Researcher: A phenylalanine in a loop of phage antitermination protein Q offers its ring to an 86-residue minibinder.

The target sequence is: MRDMSKVLERWGGWAASDHAGVDYSHIAAGFKGLLPQSGKMRLSCTDDDGLIIEGCLAQLKKRKPYEHSLLVAHYLYGISKRKIAKVRKKDEKLIRIEIQMAEGFIDGCLSMLDVCLEMDGIV

The starting binder is: SSERRKRILERLLKEAVKRLKASGEYSPESYLRWRAIAELLANVEMVNPEKAEELARKMWEARDEEEAEDLFLKLLIESIHARKNQ

Computed backbone of the complex, before any changes:
């Protein structure tokens, strides 16, 4: 049984250190204390695992772009679910449900691909 | 396109530096903060220039740090949503 929160946490570290959205390091440096410190080492994953997960995220973005943005905000940029809810003016429980549904989508993509991630031996 | 985003970013950053210098608030810290804001605004402007202008104005008009933080997080989420929305 795969723990999707741990998988996506490692994806976030990989994406932030190797290739992130637009200029992750510049964003993190400009907002110290609000985002995770850009110079600190985050758990990561292999390039192969990262690319597989990127493909699954691309499918989520295509079908559910809002839910994709929640995963990126939480797992890449480290924004708490409570802060996301505050900013979106939504109940935190709803945000948690939407993130769980998005995690399930990624898990479903991985199951359909029938792949073994290198991180599966760790997480 | 990448070239259009770059021109937007350069314009936004130039405007921010000018404003910071005029108000006596220009510093390494304020520059880094506004570079981050400009990066996010450029992504939003690529898709919705009116929204980007609204968010930029609100960022400049923020009255305290709590409002600025909430606006930053809103801008970040809008930027993520806008990116690669072609």
């Amino acid at each position: 049984m795969r723990d999707m929160s741990k998988v996506l946490e490692r994806w976030g570290g990989w994406a932030a250190s190797d290739h992130a959205g637009v200029d992750y390091s510049h964003i993190a440096a400009g907002f110290k204390g609000l985002l995770p410190q850009s110079g600190k080492m985050r758990l990561s994953c292999t390039d192969d695992d990262g690319l597989i997960i990127e493909g699954c995220l691309a499918q989520l973005k295509k079908r559910k772009p809002y839910e994709h943005s929640l995963l990126v905000a939480h797992y890449l940029y480290g924004i708490s679910k409570r802060k996301i809810a505050k900013v979106r003016k939504k109940d935190e429980k709803l945000i948690r449900i939407e993130i769980q549904m998005a995690e399930g989508f990624i898990d479903g993509c991985l199951s359909m691909l029938d792949v073994c991630l290198e991180m599966d031996g760790i997480v | 396109s990448s070239e259009r985003r770059k021109r937007i970013l350069e314009r936004l950053l130039k405007e921010a530096v000018k404003r910071l210098k005029a108000s006596g608030e220009y510093s390494p810290e304020s520059y880094l903060r506004w570079r981050a804001i400009a990066e996010l605004l450029a992504n939003v402007e690529m898709v919705n220039p009116e929204k980007a202008e609204e968010l930029a104005r609100k960022m400049w008009e923020a009255r305290d740090e709590e409002e600025a933080e909430d606006l930053f997080l809103k801008l970040l989420i809008e930027s993520i949503h806008a990116r690669k929305n072609q």

How do they fit together?

Modeller: All the structures and outcomes here are computed, so real binding may differ. The binder's second helix lies against target His26, Ile27 and that phenylalanine, Phe31. Its fourth helix runs from the same ring across target Leu34, Ile79, Val87 and Tyr77 toward Pro65.

Researcher: Binder Phe72, in the fourth helix, nestles among target Ile27, Phe31 and Leu34. What does Phe72→Tyr do?

Modeller: The modelled interface deteriorates sharply, and the binder can no longer be placed reliably. Tyrosine adds only a hydroxyl, but these greasy neighbours probably offer it neither room nor a hydrogen-bond partner.

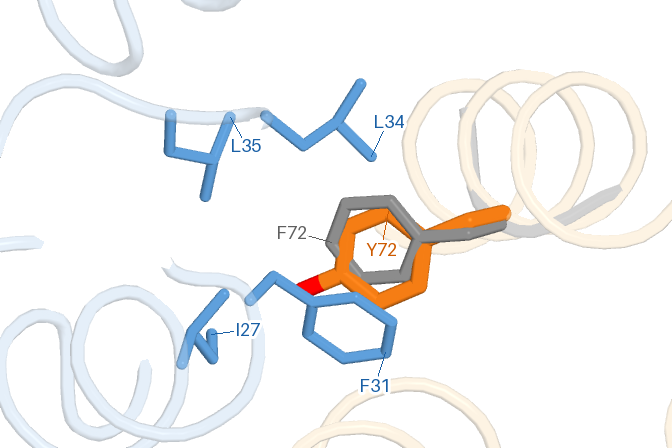
Phe72→Tyr is overlaid on the earlier pose, with the old side chain gray, the new one orange, and target Ile27, Phe31, Leu34 and Leu35 blue. The close-ups each come from a single predicted structure, whose polar contacts are dashed; the discussion ignores those that don't recur across predictions.

Researcher: In the binder's first helix, Arg5 just grazes target Asp23. How does Arg5→Val fare?

Modeller: Predicted affinity rises, making this the best design so far. Valine has no consistent contact with the target, and binder Ile77 eases away from target Val87. The contacts don't explain the gain, but the next steps carry Val5.

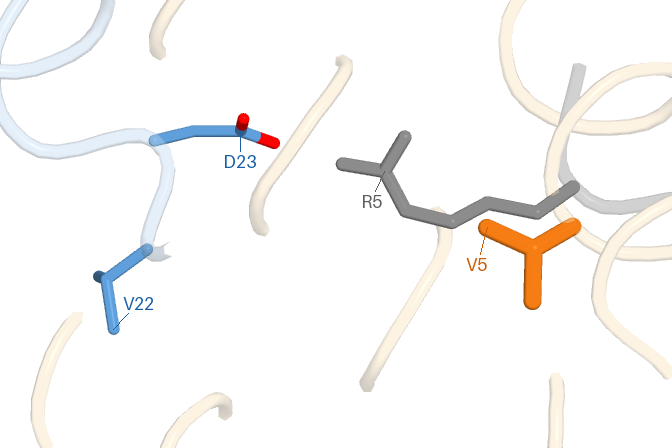
Arg5→Val is shown with target Val22 and Asp23.

Researcher: Binder Glu39, in the second helix, rests against target His26 and hydrogen-bonds to it, while sitting near the like charge of target Asp23. What about Glu39→Leu?

Modeller: It is predicted to be strongly deleterious, with no dependable binding arrangement. Leucine removes the like charge but cannot form the hydrogen bond, which suggests that the bond is worth more than any repulsion costs.

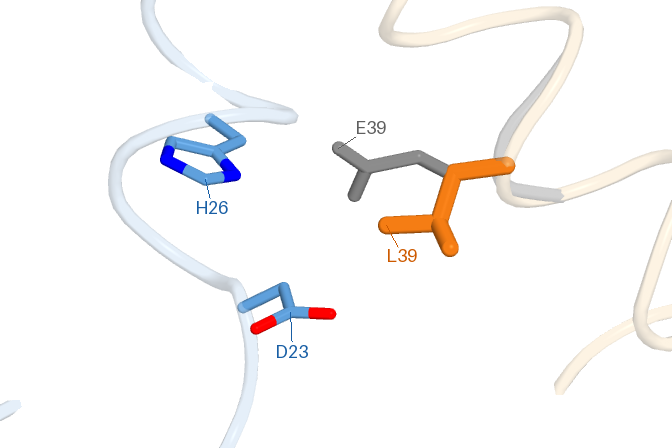
Glu39→Leu is laid onto the earlier pose beside target Asp23 and His26.

Researcher: Asp70, in the binder's fourth helix, forms a salt bridge with target Lys86. What happens with Asp70→Tyr?

Modeller: Predicted affinity falls steeply, and the binder's position becomes uncertain. Tyrosine both removes the charge and brings a large ring to a basic stretch of the target. Either could matter, and this step cannot separate them.

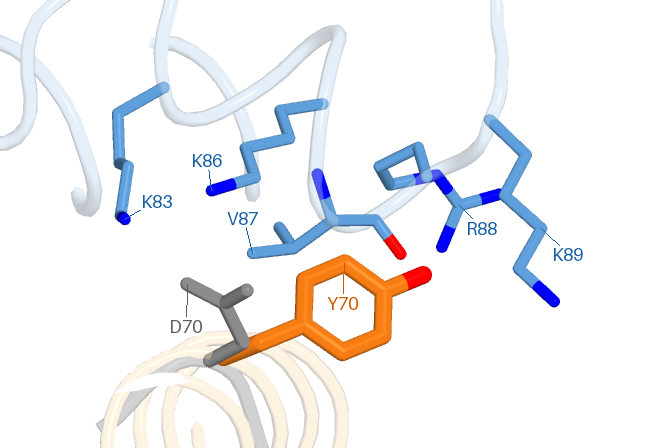
Asp70→Tyr is overlaid on the earlier pose near target Lys83, Lys86, Val87, Arg88 and Lys89.

Researcher: Further along that helix, binder Ile80 fits against target Ser69, Val72, Ala73 and Tyr77. And Ile80→Glu?

Modeller: The modelled interface deteriorates severely, leaving no trustworthy pose. The likely cause is burial of a charge: glutamate would have to shed water to enter a mostly nonpolar patch, with no positive partner among those residues.

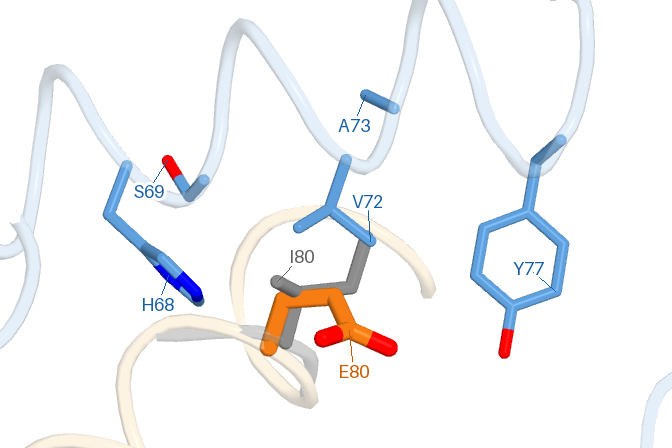
Ile80→Glu is set on the earlier pose among target Ser69, Val72, Ala73 and Tyr77.

Researcher: Its binder neighbour His81 leans on target Pro65. What follows from His81→Lys?

Modeller: Predicted affinity falls a long way, and no clear docking emerges. A flat histidine ring can lie against proline, and a flexible, charged lysine may be a poor substitute for that shape. The nearby target Arg88 might also repel it.

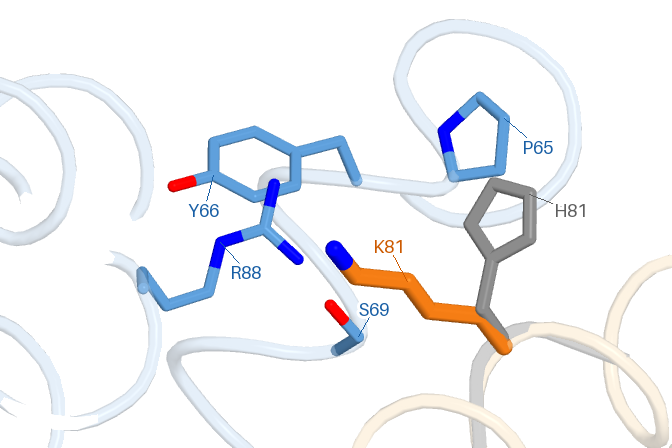
His81→Lys is overlaid on the earlier pose with target Pro65, Tyr66, Ser69 and Arg88.

Researcher: Ile77, in the binder's fourth helix, now only brushes target Ser69, Ala73, Ile84, Val87 and Arg88. How does Ile77→Val compare?

Modeller: It is predicted to be highly deleterious, and the binder has no settled placement. Such light contacts hardly explain so large an effect from removing one carbon. Possibly isoleucine only just spans a gap that valine leaves open.

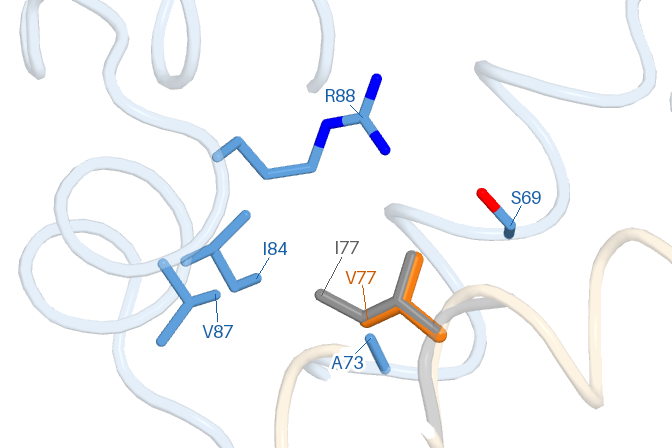
Ile77→Val is laid onto the earlier pose amid target Ser69, Ala73, Ile84, Val87 and Arg88.

Researcher: Back at binder Phe72, against target Ile27, Phe31 and Leu34, what does Phe72→Ile give?

Modeller: The modelled interface deteriorates greatly, with no pose firm enough to read contacts from. Isoleucine is hydrophobic, but shorter and branched. Taken with tyrosine, it suggests that this spot needs the particular shape of a plain phenyl ring.

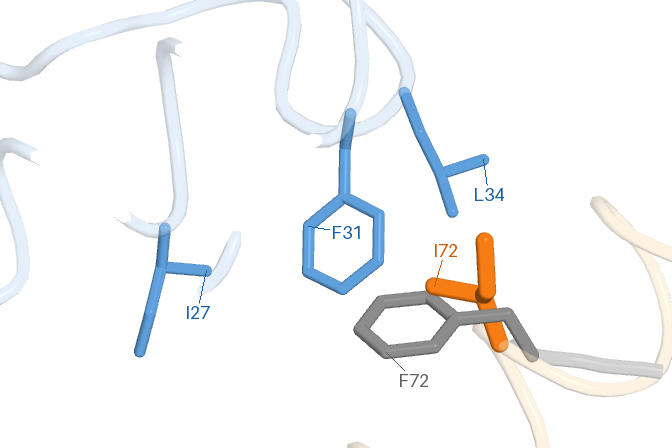
Phe72→Ile is shown with target Ile27, Phe31 and Leu34.

Researcher: One turn along, binder Leu76 lies against target Tyr77 and Ile79. What about Leu76→Phe?

Modeller: Predicted affinity falls sharply, and the arrangement of the complex is left in doubt. The side chain stays nonpolar, so shape is the likelier problem. A broad, rigid ring may not fit where leucine does.

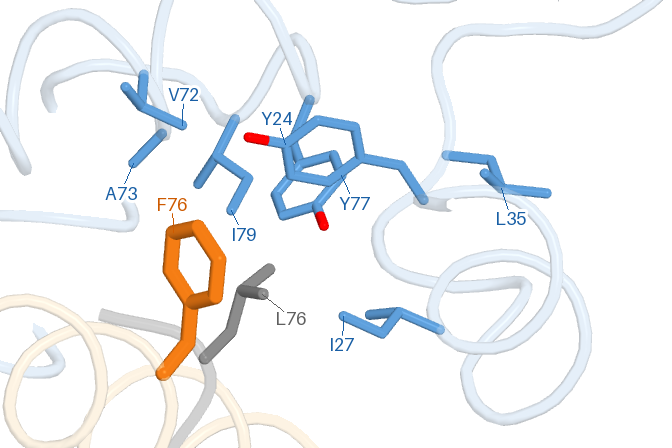
Leu76→Phe appears with target residues including Ile27, Leu35, Tyr77 and Ile79.

Researcher: Near the end of the fourth helix, binder Lys84 makes only glancing contact with target Lys61. What does Lys84→Ala do?

Modeller: The modelled interface improves, and Ala84 joins Val5 in the best design so far. Alanine settles against target Pro65. Binder Ile77 gains contact with target Ile79 and Val87, and binder His81 with target Tyr66. Removing a long, positive side chain near another lysine may let the helix seat more closely. Binder Glu66 and Asp70 lose their salt bridges to target Lys86, so bridge loss alone is a doubtful explanation for the Asp70→Tyr result.

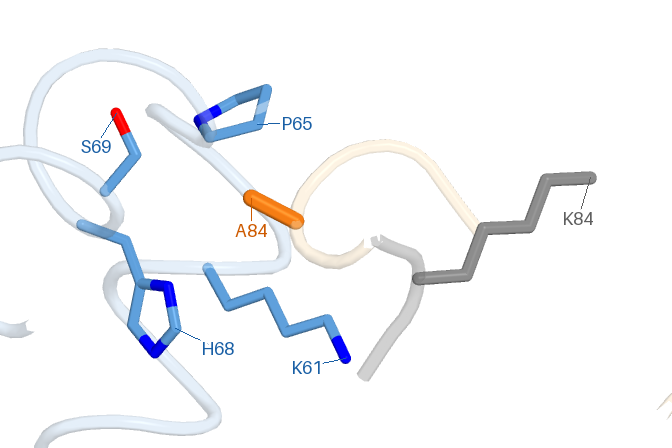
Lys84→Ala is shown with the old binder laid onto the new pose, near target Lys61, Pro65, His68 and Ser69.

Researcher: In the second helix, binder Leu40 touches target Ile27. How does Leu40→His turn out?

Modeller: This mutation is predicted to be very deleterious, and it yields no reliable complex. Leucine against isoleucine is a simple hydrophobic pairing, which the more polar histidine ring probably cannot reproduce.

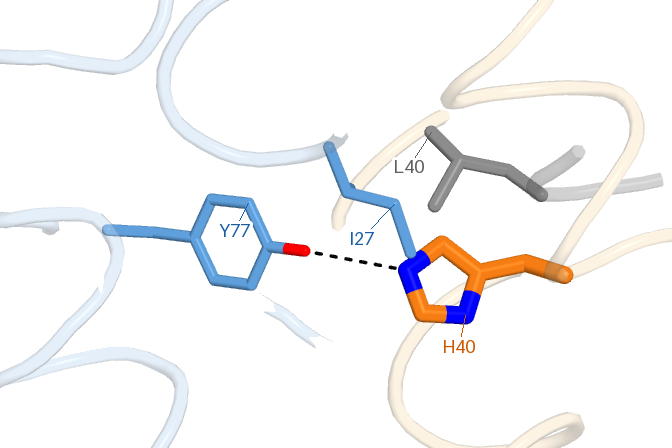
Leu40→His is shown beside target Ile27 and Tyr77.

Researcher: Binder Lys74, in the fourth helix, lies along target Val87. What happens with Lys74→Ala?

Modeller: Predicted affinity falls heavily. Alanine scarcely reaches that valine, and the binder shifts. Its Arg33, Arg35 and Ala36 lose contact with target Phe31, His26 and Ile27, respectively. Instead, binder Leu13 and Val17 meet target Phe31, and binder Trp34 meets target Leu34. The lysine seems to help set the orientation of the whole binder.

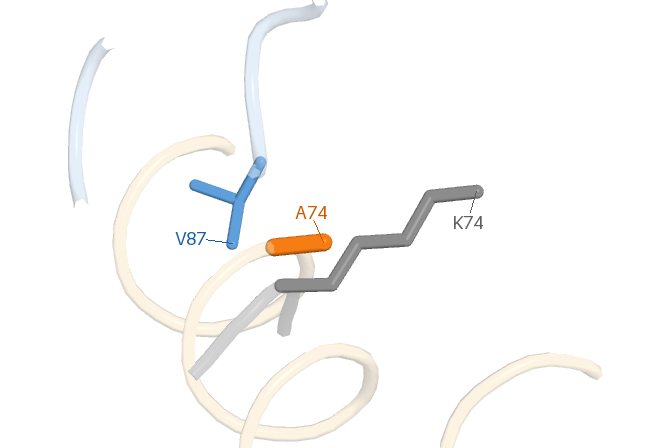
Lys74→Ala is shown next to target Val87.

Researcher: Binder Glu39 still hydrogen-bonds to target His26, close to target Asp23. What about Glu39→Phe?

Modeller: The modelled interface deteriorates badly, and the binder finds no definite position. A phenyl ring could in principle stack on histidine, but like leucine it lacks glutamate's hydrogen-bonding group. Both results point to a need for a polar partner here.

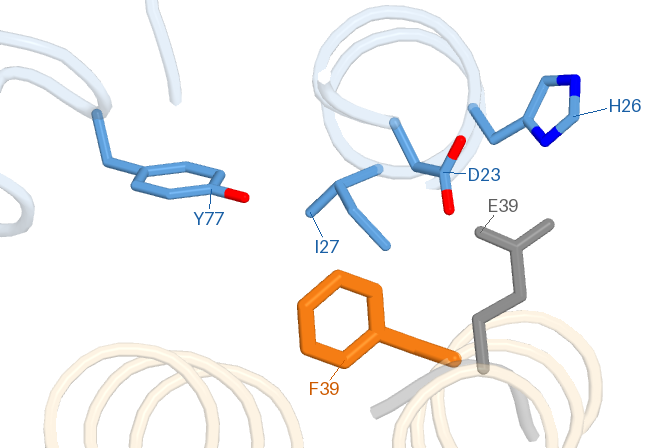
Glu39→Phe is overlaid on the earlier pose with target Asp23, His26, Ile27 and Tyr77.

Researcher: A turn earlier, binder Ala36 sits against target Ile27 and Phe31. What is the effect of Ala36→Tyr?

Modeller: Predicted affinity falls drastically, with no credible pose. Alanine's methyl group lets the second helix approach the target closely, and a tyrosine would probably wedge the surfaces apart.

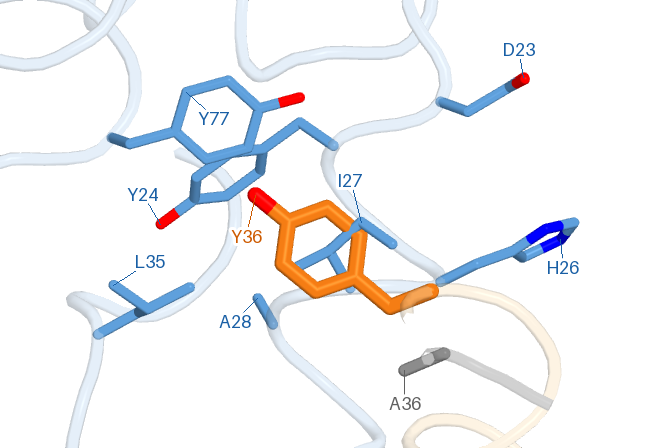
Ala36→Tyr is set on the earlier pose among target residues including Tyr24, His26, Ile27 and Leu35.

Researcher: Binder Leu76 now contacts target Leu35 as well as Tyr77 and Ile79. And Leu76→Arg?

Modeller: That is predicted to be severely deleterious, and the docking becomes unreliable. Arginine would bring extra length and a charge into a hydrophobic patch. Since phenylalanine also does poorly, the position appears to want both leucine's size and its nonpolar character.

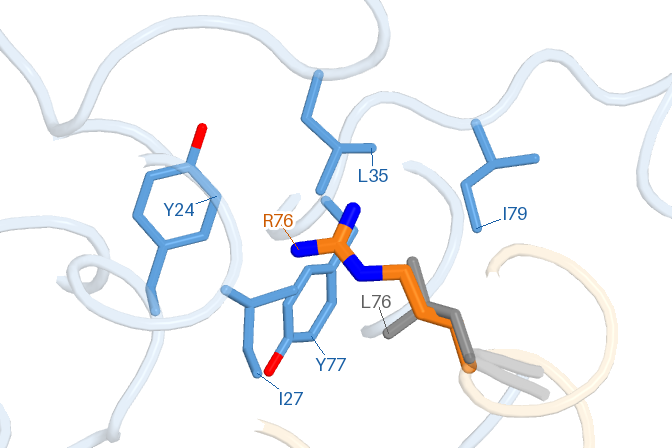
Leu76→Arg is laid onto the earlier pose with target Tyr24, Ile27, Leu35, Tyr77 and Ile79.

Researcher: On the same helix, binder Leu73 touches target Leu34, Ile79 and Lys83. How does Leu73→Arg fare?

Modeller: The modelled interface deteriorates by a wide margin, and its geometry is too uncertain to describe. Arginine probably suits the two aliphatic neighbours poorly, and it would put a positive charge beside the target's lysine.

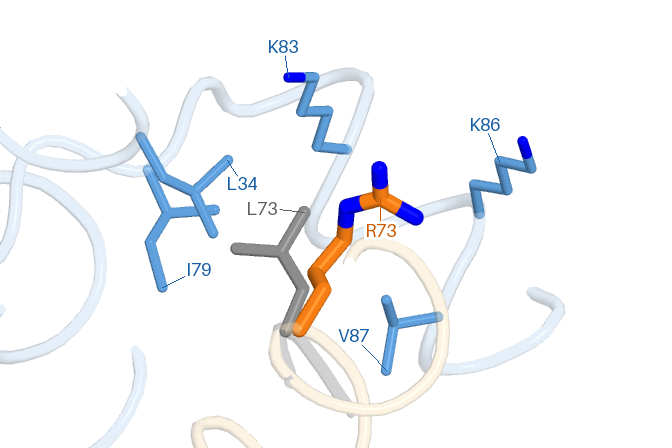
Leu73→Arg is overlaid on the earlier pose near target Leu34, Ile79, Lys83, Lys86 and Val87.

Researcher: Returning to binder Lys74 and its contact with target Val87, what does Lys74→Leu do?

Modeller: Predicted affinity falls far below that of the best design so far. Leucine keeps the valine contact, yet the binder shifts and loses the same second-helix contacts as with alanine. Binder Arg35 now rests on target Ala16 and hydrogen-bonds to the backbone of target Ala15 and Ala16. Touching the valine is apparently not enough. Lysine's charge or reach may matter, though the contacts don't show how.

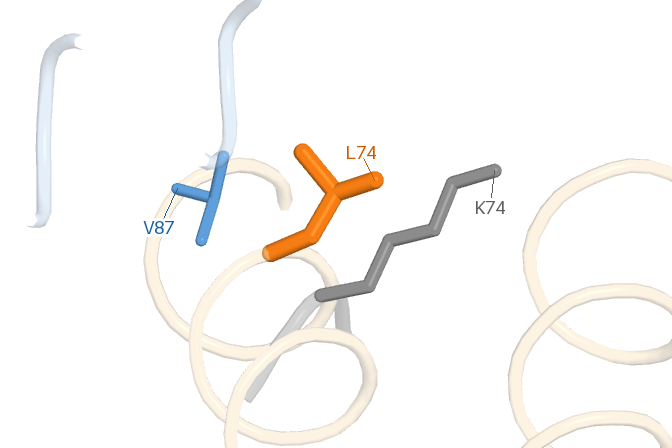
Lys74→Leu appears beside target Val87.

Researcher: Binder Ile37, in the second helix, meets the ring of target Phe31. What about Ile37→Tyr?

Modeller: It is predicted to be strongly deleterious. Tyrosine still meets the ring, while at the other end of the interface binder His81 loses contact with target Ser69. The larger side chain might tilt the binder, but that small change in contacts does little to explain the size of the loss.

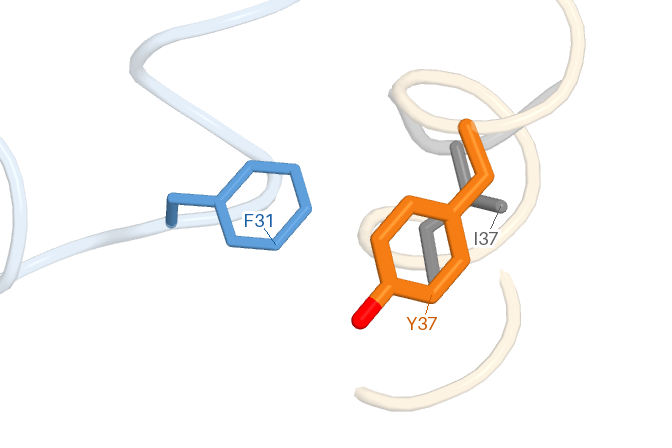
Ile37→Tyr is shown with target Phe31.

Researcher: At the tip of the fourth helix, binder Asn85 rests on target Pro65. What comes of Asn85→Met?

Modeller: The mutation is predicted to be beneficial, and it is kept. Methionine rests on the same proline, while binder Phe72 loses a contact with target Leu35. With no new partner gained, a plausible reason is that a flexible, nonpolar side chain suits proline's ring better than an amide does.

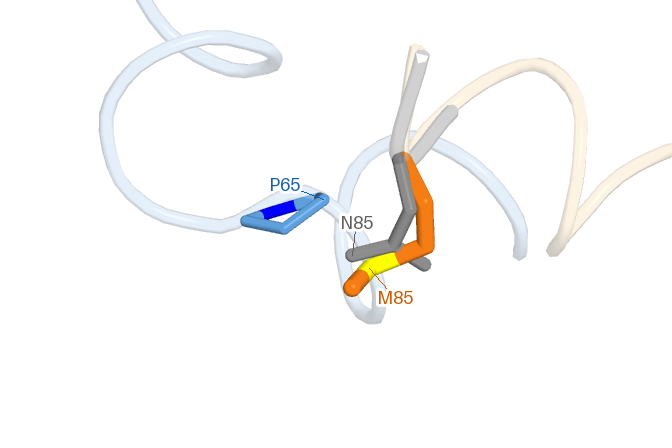
Asn85→Met is shown beside target Pro65.

Researcher: Which design is best overall?

Modeller: The one with Arg5→Val + Lys84→Ala + Asn85→Met. Its modelled interface improves greatly on the start and is predicted with confidence.

Its sequence is: SSERVKRILERLLKEAVKRLKASGEYSPESYLRWRAIAELLANVEMVNPEKAEELARKMWEARDEEEAEDLFLKLLIESIHARAMQ

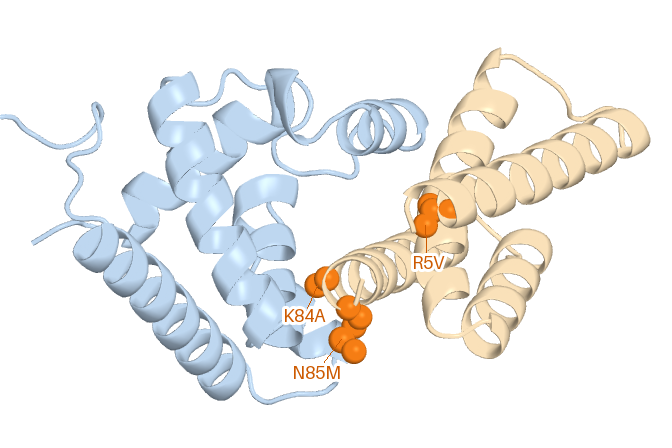
The whole final complex has the target in pale blue and the binder in pale orange, with binder Val5, Ala84 and Met85 as orange spheres.

Researcher: So what does this target want from a binder?

Modeller: The predictions favor two helices carrying closely fitted, mostly nonpolar side chains. Around target Ile27 and Phe31, the binder does best with a small Ala36, aliphatic Ile37 and Leu40, and the plain ring of Phe72. Binder Leu73, Leu76, Ile77 and Ile80 suit the patch around target Tyr77, Ile79 and Val87, although Leu73 is not among the final design's main contacts. Near target Pro65 and Tyr66, the favored binder residues are His81, a small Ala84 and a nonpolar Met85.

They also favor keeping binder Glu39 as a hydrogen-bond partner for target His26. For less clear reasons, they prefer Asp70, Lys74 and Val5 in the binder. What they disfavor is adding charged or polar groups to the hydrophobic patches, putting large rings in place of small or aliphatic side chains, and trimming binder Ile77 or Phe72. Even a conservative swap can cost much of the predicted affinity, so shape needs as much care as chemistry.